# Minibinder mutations at a sheet surface of EthD

Target, the ethyl tert-butyl ether degradation protein EthD from Mycolicibacterium: MTMMLVHYVGTTDDRFDRGYYVTHHLPMVERAWRPHGLRSAQAYFATDSGEADGVIAICLCHFEDRDAMMRALSAPETSAVMDDVARFTGITPVRTVMARAGETPTAT

Starting minibinder, 87 residues: DSVISIFRNSYRWAKQINQEEDPETRRDLQLVLLIIIGQIPGMSEEQKKLARQIIELFGDPDLVKEIKEEFPPDSQFTKVLKELVKN

The predicted pose of the binder on its target:
């Protein structure tokens, strides 16, 4: 199982439509990547508004393996997933790939 | 100071993550948060104190060791983690 982290760093003034993310964006991700070995995509949001600057949302994507993840990221459907980001936020997502021993986590 | 706010935000994430009921999900989110912290360059002493408090909340010394194995030994992440977890 290979994990990809997607996280969003922002402020209280940054738009992030949580409803759209959960009800539209994540289902789009599932449809686009499940044929390429996506096992789950789960969103997590900060529950406390006391400090607003920082990580506002996290998504964990689990793939069968690293090859599946690389196929998903290179798939024709993926451009639509990336283009959809503008519909719920203006924040550029930060993507990090977790690797098992002997692999280098990517910052690309 | 917006950088200090980011660390305080991360501290609150750590507390929220520790309440996650599924142990595998909780472990994954803890690793995620440490990766995020380990990517922060040039921390002040105040920022290092906050980052150490976050690591202490997880209470698992093997967690940091496992995360160091995910990154090259000469990476920015590994350098940051060495400063936080003084050996």
């Amino acid at each position: 199982m290979t994990m990809m982290l997607v996280h969003y760093v922002g402020t209280t003034d940054d738009r992030f439509d949580r409803g759209y993310y959960v009800t539209h964006h994540l289902p789009m991700v599932e449809r686009a990547w499940r044929p390429h070995g996506l096992r789950s995509a789960q969103a997590y949001f900060a529950t406390d508004s006391g400090e607003a600057d920082g990580v506002i949302a996290i998504c964990l994507c689990h793939f069968e393996d690293r090859d599946a993840m690389m196929r998903a990221l290179s798939a024709p459907e993926t451009s639509a997933v990336m283009d959809d980001v503008a519909r719920f936020t203006g924040i550029t997502p930060v993507r990090t790939v977790m690797a098992r021993a002997g692999e280098t986590p990517t910052a690309t | 100071d917006s950088v200090i706010s980011i660390f305080r935000n991360s501290y609150r994430w750590a507390k929220q993550i520790n309440q996650e009921e599924d142990p595998e999900t909780r472990r994954d989110l803890q690793l995620v948060l440490l990766i995020i912290i380990g990517q922060i360059p040039g921390m002040s002493e105040e920022q290092k104190k906050l980052a150490r408090q976050i690591i202490e909340l997880f209470g698992d010394p093997d967690l940091v060791k496992e995360i160091k194995e995910e990154f090259p030994p000469d990476s920015q992440f590994t350098k940051v983690l060495k400063e936080l977890v003084k050996n």

The site lay across the strands of EthD and their adjoining loops. Binder helix 1 ran along target residues Y44 to V55, with N9, W13 and Q16 hydrogen bonding to their backbone. Helix 2 covered a largely hydrophobic patch formed by target M3, L5, I58 and L60, while helix 4 reached target M98 and A99.

All structures and binding outcomes here were computed, and none was measured. Each mutant was made from, and compared with, the best design so far, called the reference. Residues belong to the binder unless marked as target or EthD residues.

## The central patch and its flank

Predicted binding worsened with L31F and F71Y. L31 had rested against target M98, whereas F31 only grazed target R100. Position 71 moved from target P105 to target M98, A99 and R100. Other contacts formed on this flank, but helix 1 lost some, including the hydrogen bond from Q16 to the backbone of target T47. The binder may have shifted at the expense of helix 1, though neither mutation could be singled out. The starting design remained the reference.

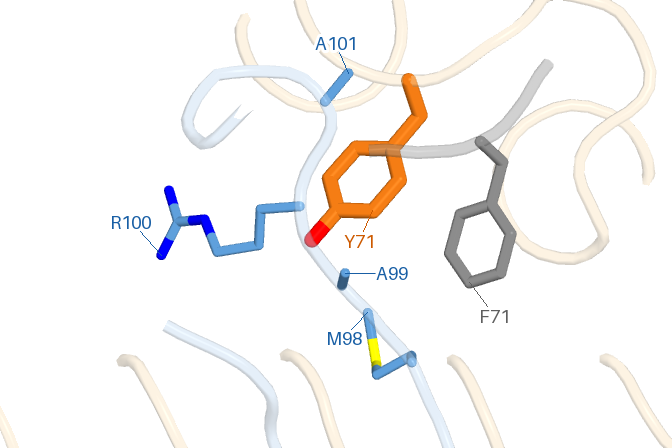
F71Y near target M98, A99, R100 and A101 (blue), with the old side chain gray, the new one orange and the old binder laid onto the new pose. These views use one predicted model apiece and draw its polar contacts as dashes; a bond that most other predictions lack is treated as absent in the text.

For V32A, predicted binding was far higher. Valine had touched target L5 and I58, and alanine reached only the former. However, I35 now met target L5, I36 met target I58 and I6 met target V9, while F71 and P72 left the target's tail. Removing two methyl groups probably let helix 2 settle against the sheet, so that its other side chains fitted better. This mutant became the reference.

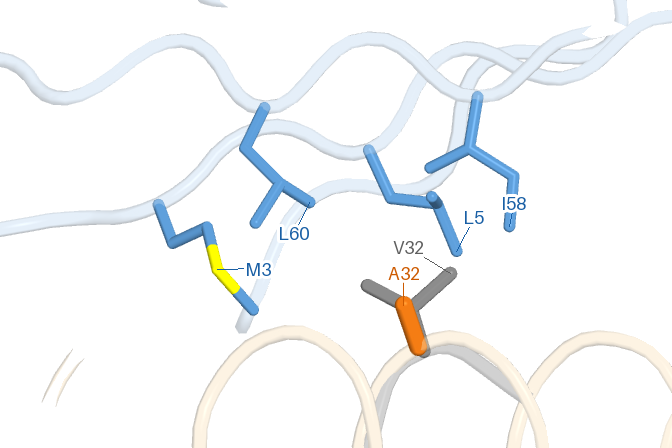
V32A among target M3, L5, I58 and L60.

When E69R and E70D were applied, computed binding stayed about flat. E69 had no lasting contact, and R69 only brushed target A101. E70 had lain against target M98 and A99, hydrogen bonding to the latter's backbone, whereas the shorter D70 hardly reached the target. Those glutamate contacts therefore seemed to contribute little. Neither mutation was kept.

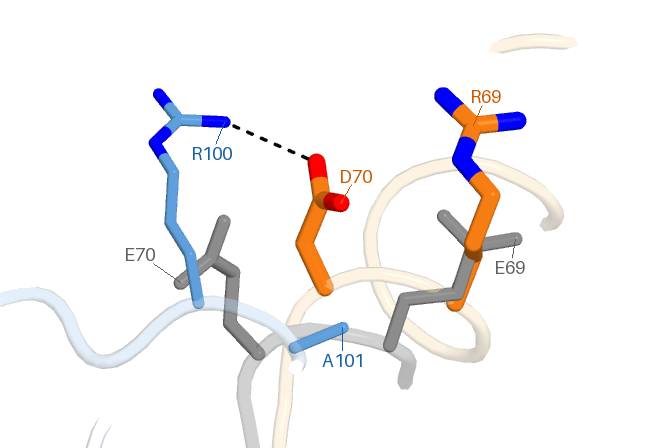
E70D and E69R near target R100 and A101, with the old binder laid onto the new pose.

The mutant with A32Y and E70H showed a large predicted loss in binding. Y32 touched target L5 and T96, but I35 lost both of these partners and I36 lost target I58. H70 retained the hydrogen bond to the backbone of target A99 and leaned on target R100. The tyrosine ring plausibly propped helix 2 away from the sheet, although the pairing left its share uncertain. Both mutations were dropped.

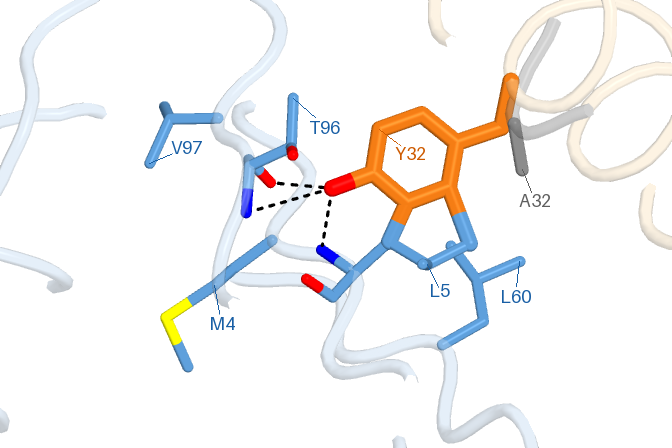
A32Y with target M4, L5, L60, T96 and V97.

Against the same reference, A32M alone sharply lowered predicted affinity. Methionine still touched target L5, and L31 gained target M98, but I35 lost target L5, I36 lost target I58 and T25 lost target Y44. Even a flexible hydrophobic side chain appeared too bulky here, costing its neighbours their packing. Alanine stayed.

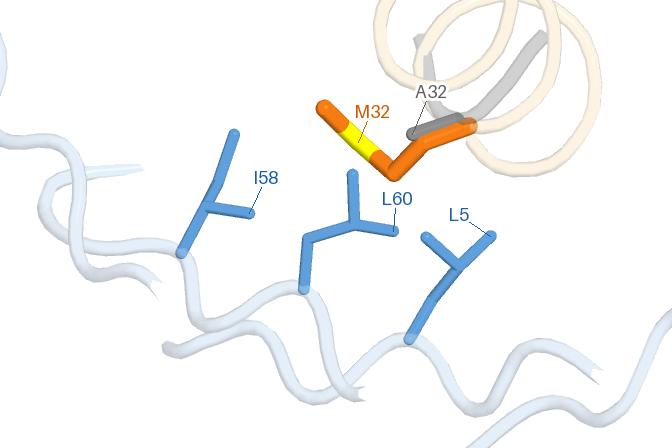
A32M beside target L5, I58 and L60.

## The sheet edge and the rim

With S5K and W13M introduced, the predicted verdict was impaired binding. S5 had sat against target D53, which lysine scarcely touched despite its complementary charge. M13 kept most of the tryptophan's partners, but lost target F45 and, lacking the indole NH, the hydrogen bond to the backbone of target V55. This mutant alone could not separate the two effects, and it was set aside.

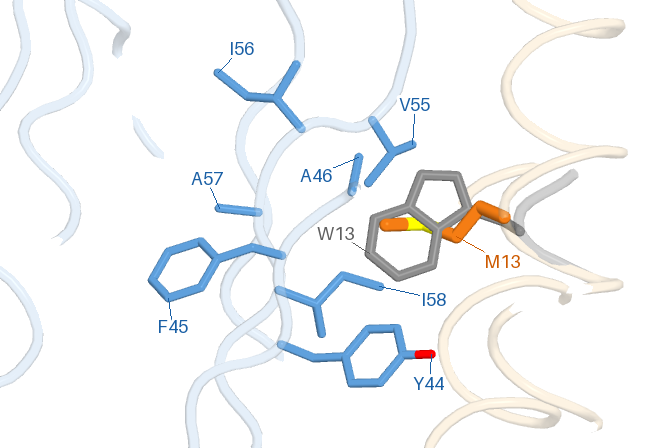
W13M with target Y44, F45, A46, V55 and I58.

Modelled binding improved with I6F and F77I. I6 had touched only target V9, while the broader phenylalanine also covered target G54 and V55. F77 had no stable contact, and I77 just skimmed target T96. Elsewhere, Q16 gained target A46 and L31 gained target M98. A flat ring suits the exposed backbone around a glycine, making F6 a plausible contributor, though it was never tested alone. Both mutations entered the reference.

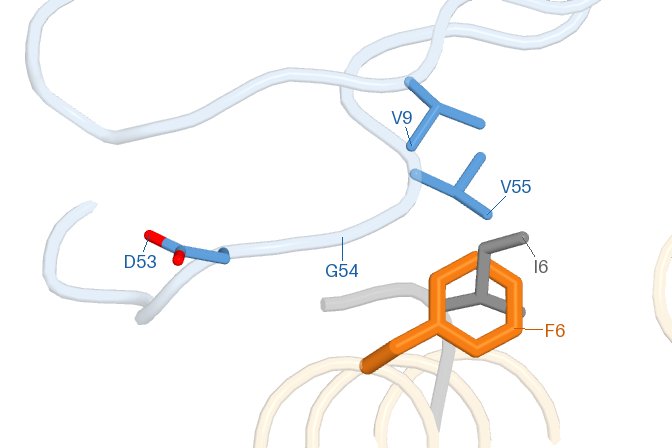
I6F with target V9, D53, G54 and V55.

For D28F with E66L, predicted binding was steady. D28 had hydrogen bonded to target H62, and both acidic residues had formed salt bridges with target R100. In their place, F28 lay against target M3, H62, A101 and G102, and L66 extended from target M98 along the tail, where R27 added hydrogen bonds to the backbone. The new contacts may have roughly repaid the lost polar ones. The reference was unchanged.

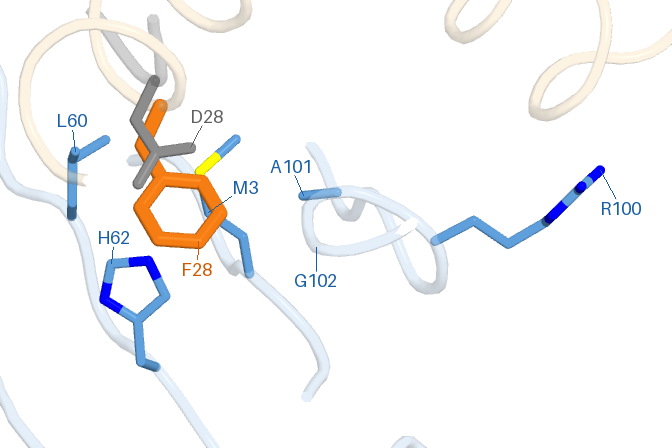
D28F with target M3, H62, R100, A101 and G102.

The W13F and E70S mutant was on a par with the reference in computed binding. F13 retained target A46, V55 and I58, but gave up target Y44, F45 and the indole hydrogen bond. N9 moved its hydrogen bond from the backbone of target V55 to that of target D53. S70 kept the contact with target M98 and bonded to the backbone of target A99. Smaller residues seemed acceptable at both positions, but neither was carried forward.

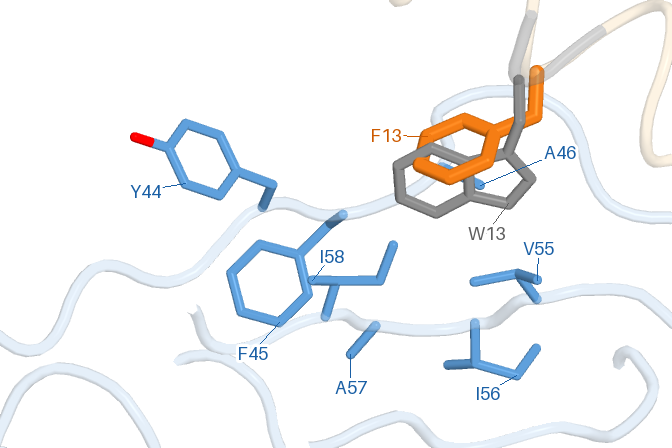
W13F with target Y44, F45, A46, V55 and I58.

Relative to the reference, F7L and E70A raised predicted affinity. Position 7 had no persistent target contact before or after. A70 kept target M98 and let go of target A99, while I36 gained target V55. These small changes did not clearly explain the gain. Removing a charge beside a methionine, or adjusting the binder's own packing, might have helped. This mutant became the reference.

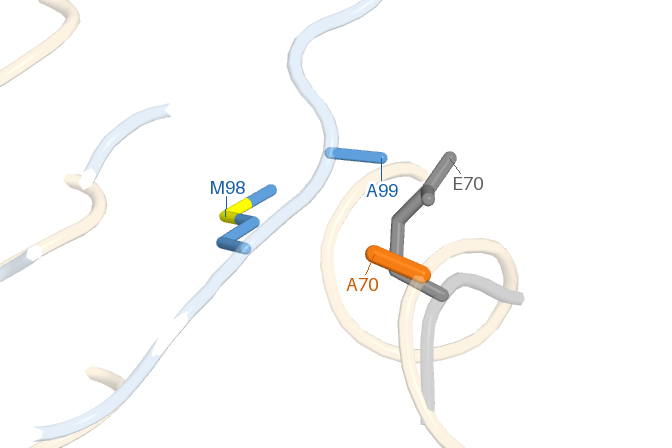
E70A beside target M98 and A99.

## The helix 1 and helix 2 face

With W13L and D28E introduced, the prediction was essentially no change in binding. Of the tryptophan's partners, L13 kept only target A46 and V55, without the hydrogen bond. N9 switched from the backbone of target V55 to that of target A52 and D53, possibly compensating. E28 lost target M3 but preserved the polar links to target H62 and R100. Neither mutation was adopted.

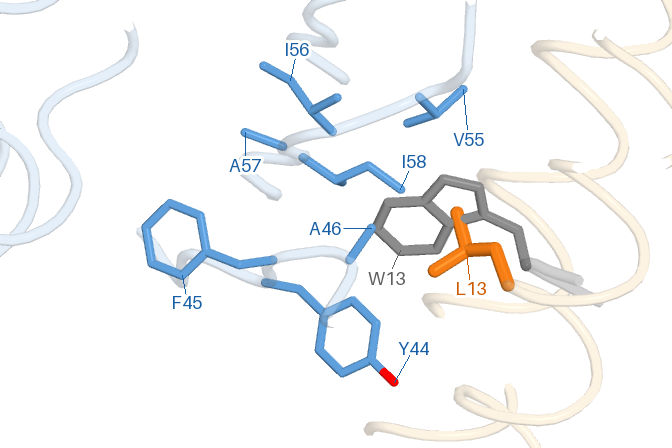
W13L with target Y44, F45, A46, V55 and I58.

Predicted binding held with W13V alone. Valine made only glancing contact with target A46 and V55, and T25 lost target Y44. N9 again bonded to the backbone of target A52 and D53, and the backbone of Q16 bonded to target Y44. Despite its extensive contacts, tryptophan was evidently replaceable, perhaps because nearby polar groups rearranged. This also cast suspicion on S5K in the earlier pair, although the reference had since changed. W13 was retained.

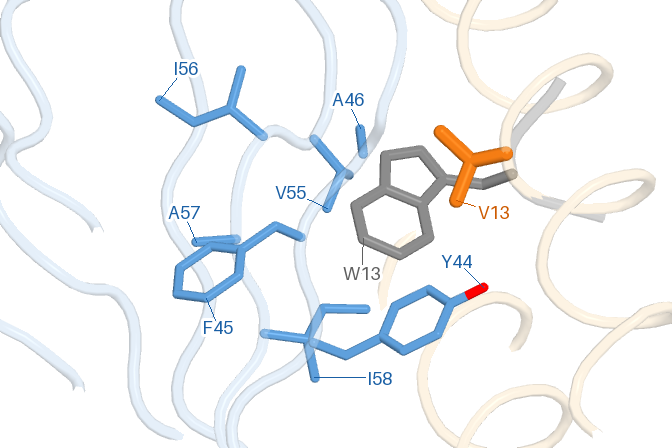
W13V with target Y44, F45, A46, V55 and I58.

For W13L with Q53K, modelled binding was level with the reference. Leucine again kept just target A46 and V55, N9 made the same switch, and I36 lost target I58. Binder position 53, on helix 3, had no regular contact as either glutamine or lysine, so the added charge probably mattered little. The reference stood.

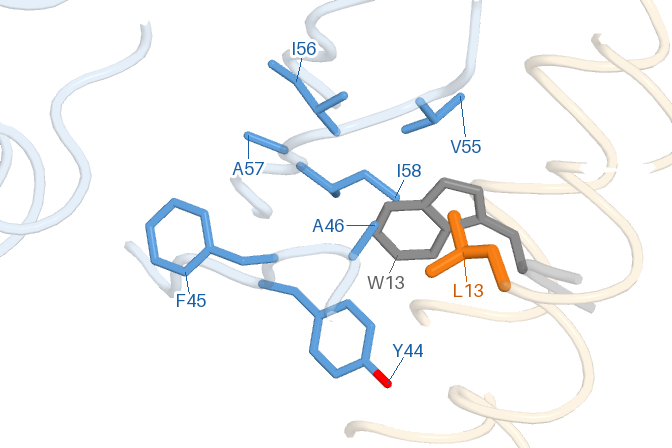
W13L near target A46, V55, I56, A57 and I58.

When Q16V and L29Y were applied, predicted binding fell steeply. Q16 had hydrogen bonded to the backbone of target F45 and T47 and to the latter's side chain. Valine, shorter and without an amide, made no lasting contact. Y29 touched target Y44 and L60 as leucine had, but N9 and W13 lost their bonds to target V55, and D28 lost target M3. Loss of the glutamine anchor, crowding by tyrosine, or both could have been responsible. Neither mutation was kept.

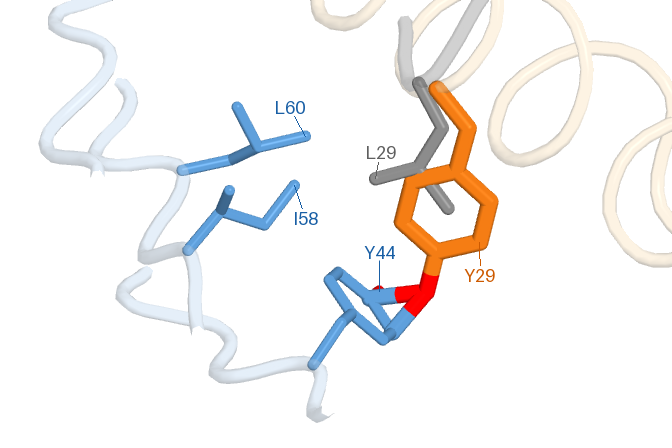
L29Y with target Y44, I58 and L60.

D28E alone gave parity with the reference in predicted binding. The longer glutamate kept the hydrogen bond to target H62 but lost the contact with target M3 and the salt bridge to target R100, suggesting that those two were dispensable. D28 stayed in the reference.

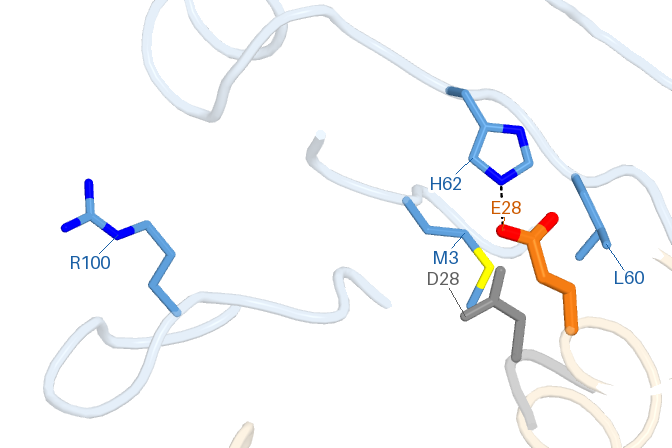
D28E with target M3, L60, H62 and R100.

Compared with the reference, D28L and I36Y greatly lowered predicted affinity. D28 had made polar links to target H62 and R100, and I36 had nestled among target L5, H7, V55 and I58. The mutant could not be placed reliably on EthD, so no new contacts were available to explain the loss. Since D28F had been tolerated in another pair, an oversized tyrosine at position 36 was the likelier cause, though unproven. The mutant was discarded.

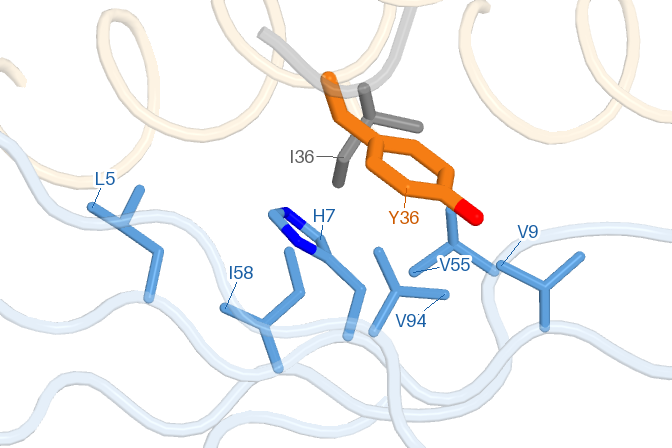
I36Y with target L5, H7, V9, V55, I58 and V94.

## The whole interface

The best design carried I6F, F7L, V32A, E70A and F77I. It was predicted to bind far better than the starting design, with a confidently modelled interface.

Final sequence: DSVISFLRNSYRWAKQINQEEDPETRRDLQLALLIIIGQIPGMSEEQKKLARQIIELFGDPDLVKEIKEAFPPDSQITKVLKELVKN

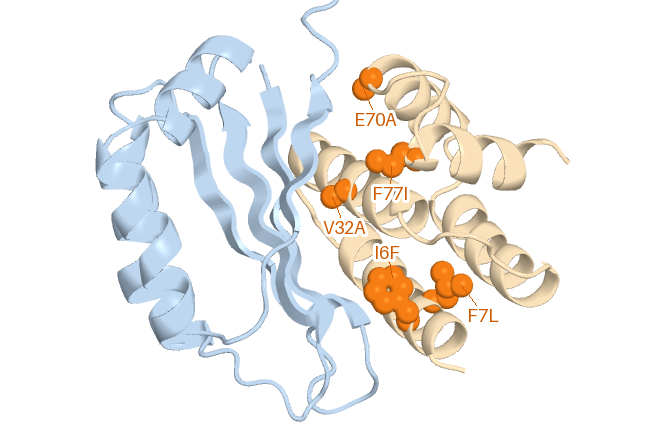
The final complex, with EthD pale blue, the binder pale orange and the side chains that differ from the start as orange spheres.

The predictions favored a helix 2 that lay close against the EthD sheet. That meant a small residue at position 32, with alanine over target L5, surrounded by aliphatic side chains: L29 on target Y44 and L60, I35 on target L5, T96 and M98, and I36 among target L5, H7, V55 and I58. On helix 1, the favored design placed an aromatic F6 over target V9, G54 and V55, and the amide of Q16 at the backbone of target F45 and T47. Nonpolar L31, A70 and F71 gathered around target M98. Of these preferences, only that at position 32 was isolated by single mutations.

Position 13 accepted several smaller hydrophobic residues, and position 28 accepted either acid, or phenylalanine alongside E66L, without predicted gain. The clearest thing to avoid was bulk at position 32. The predictions also disfavored Q16V with L29Y and D28L with I36Y strongly, and L31F with F71Y and S5K with W13M less severely.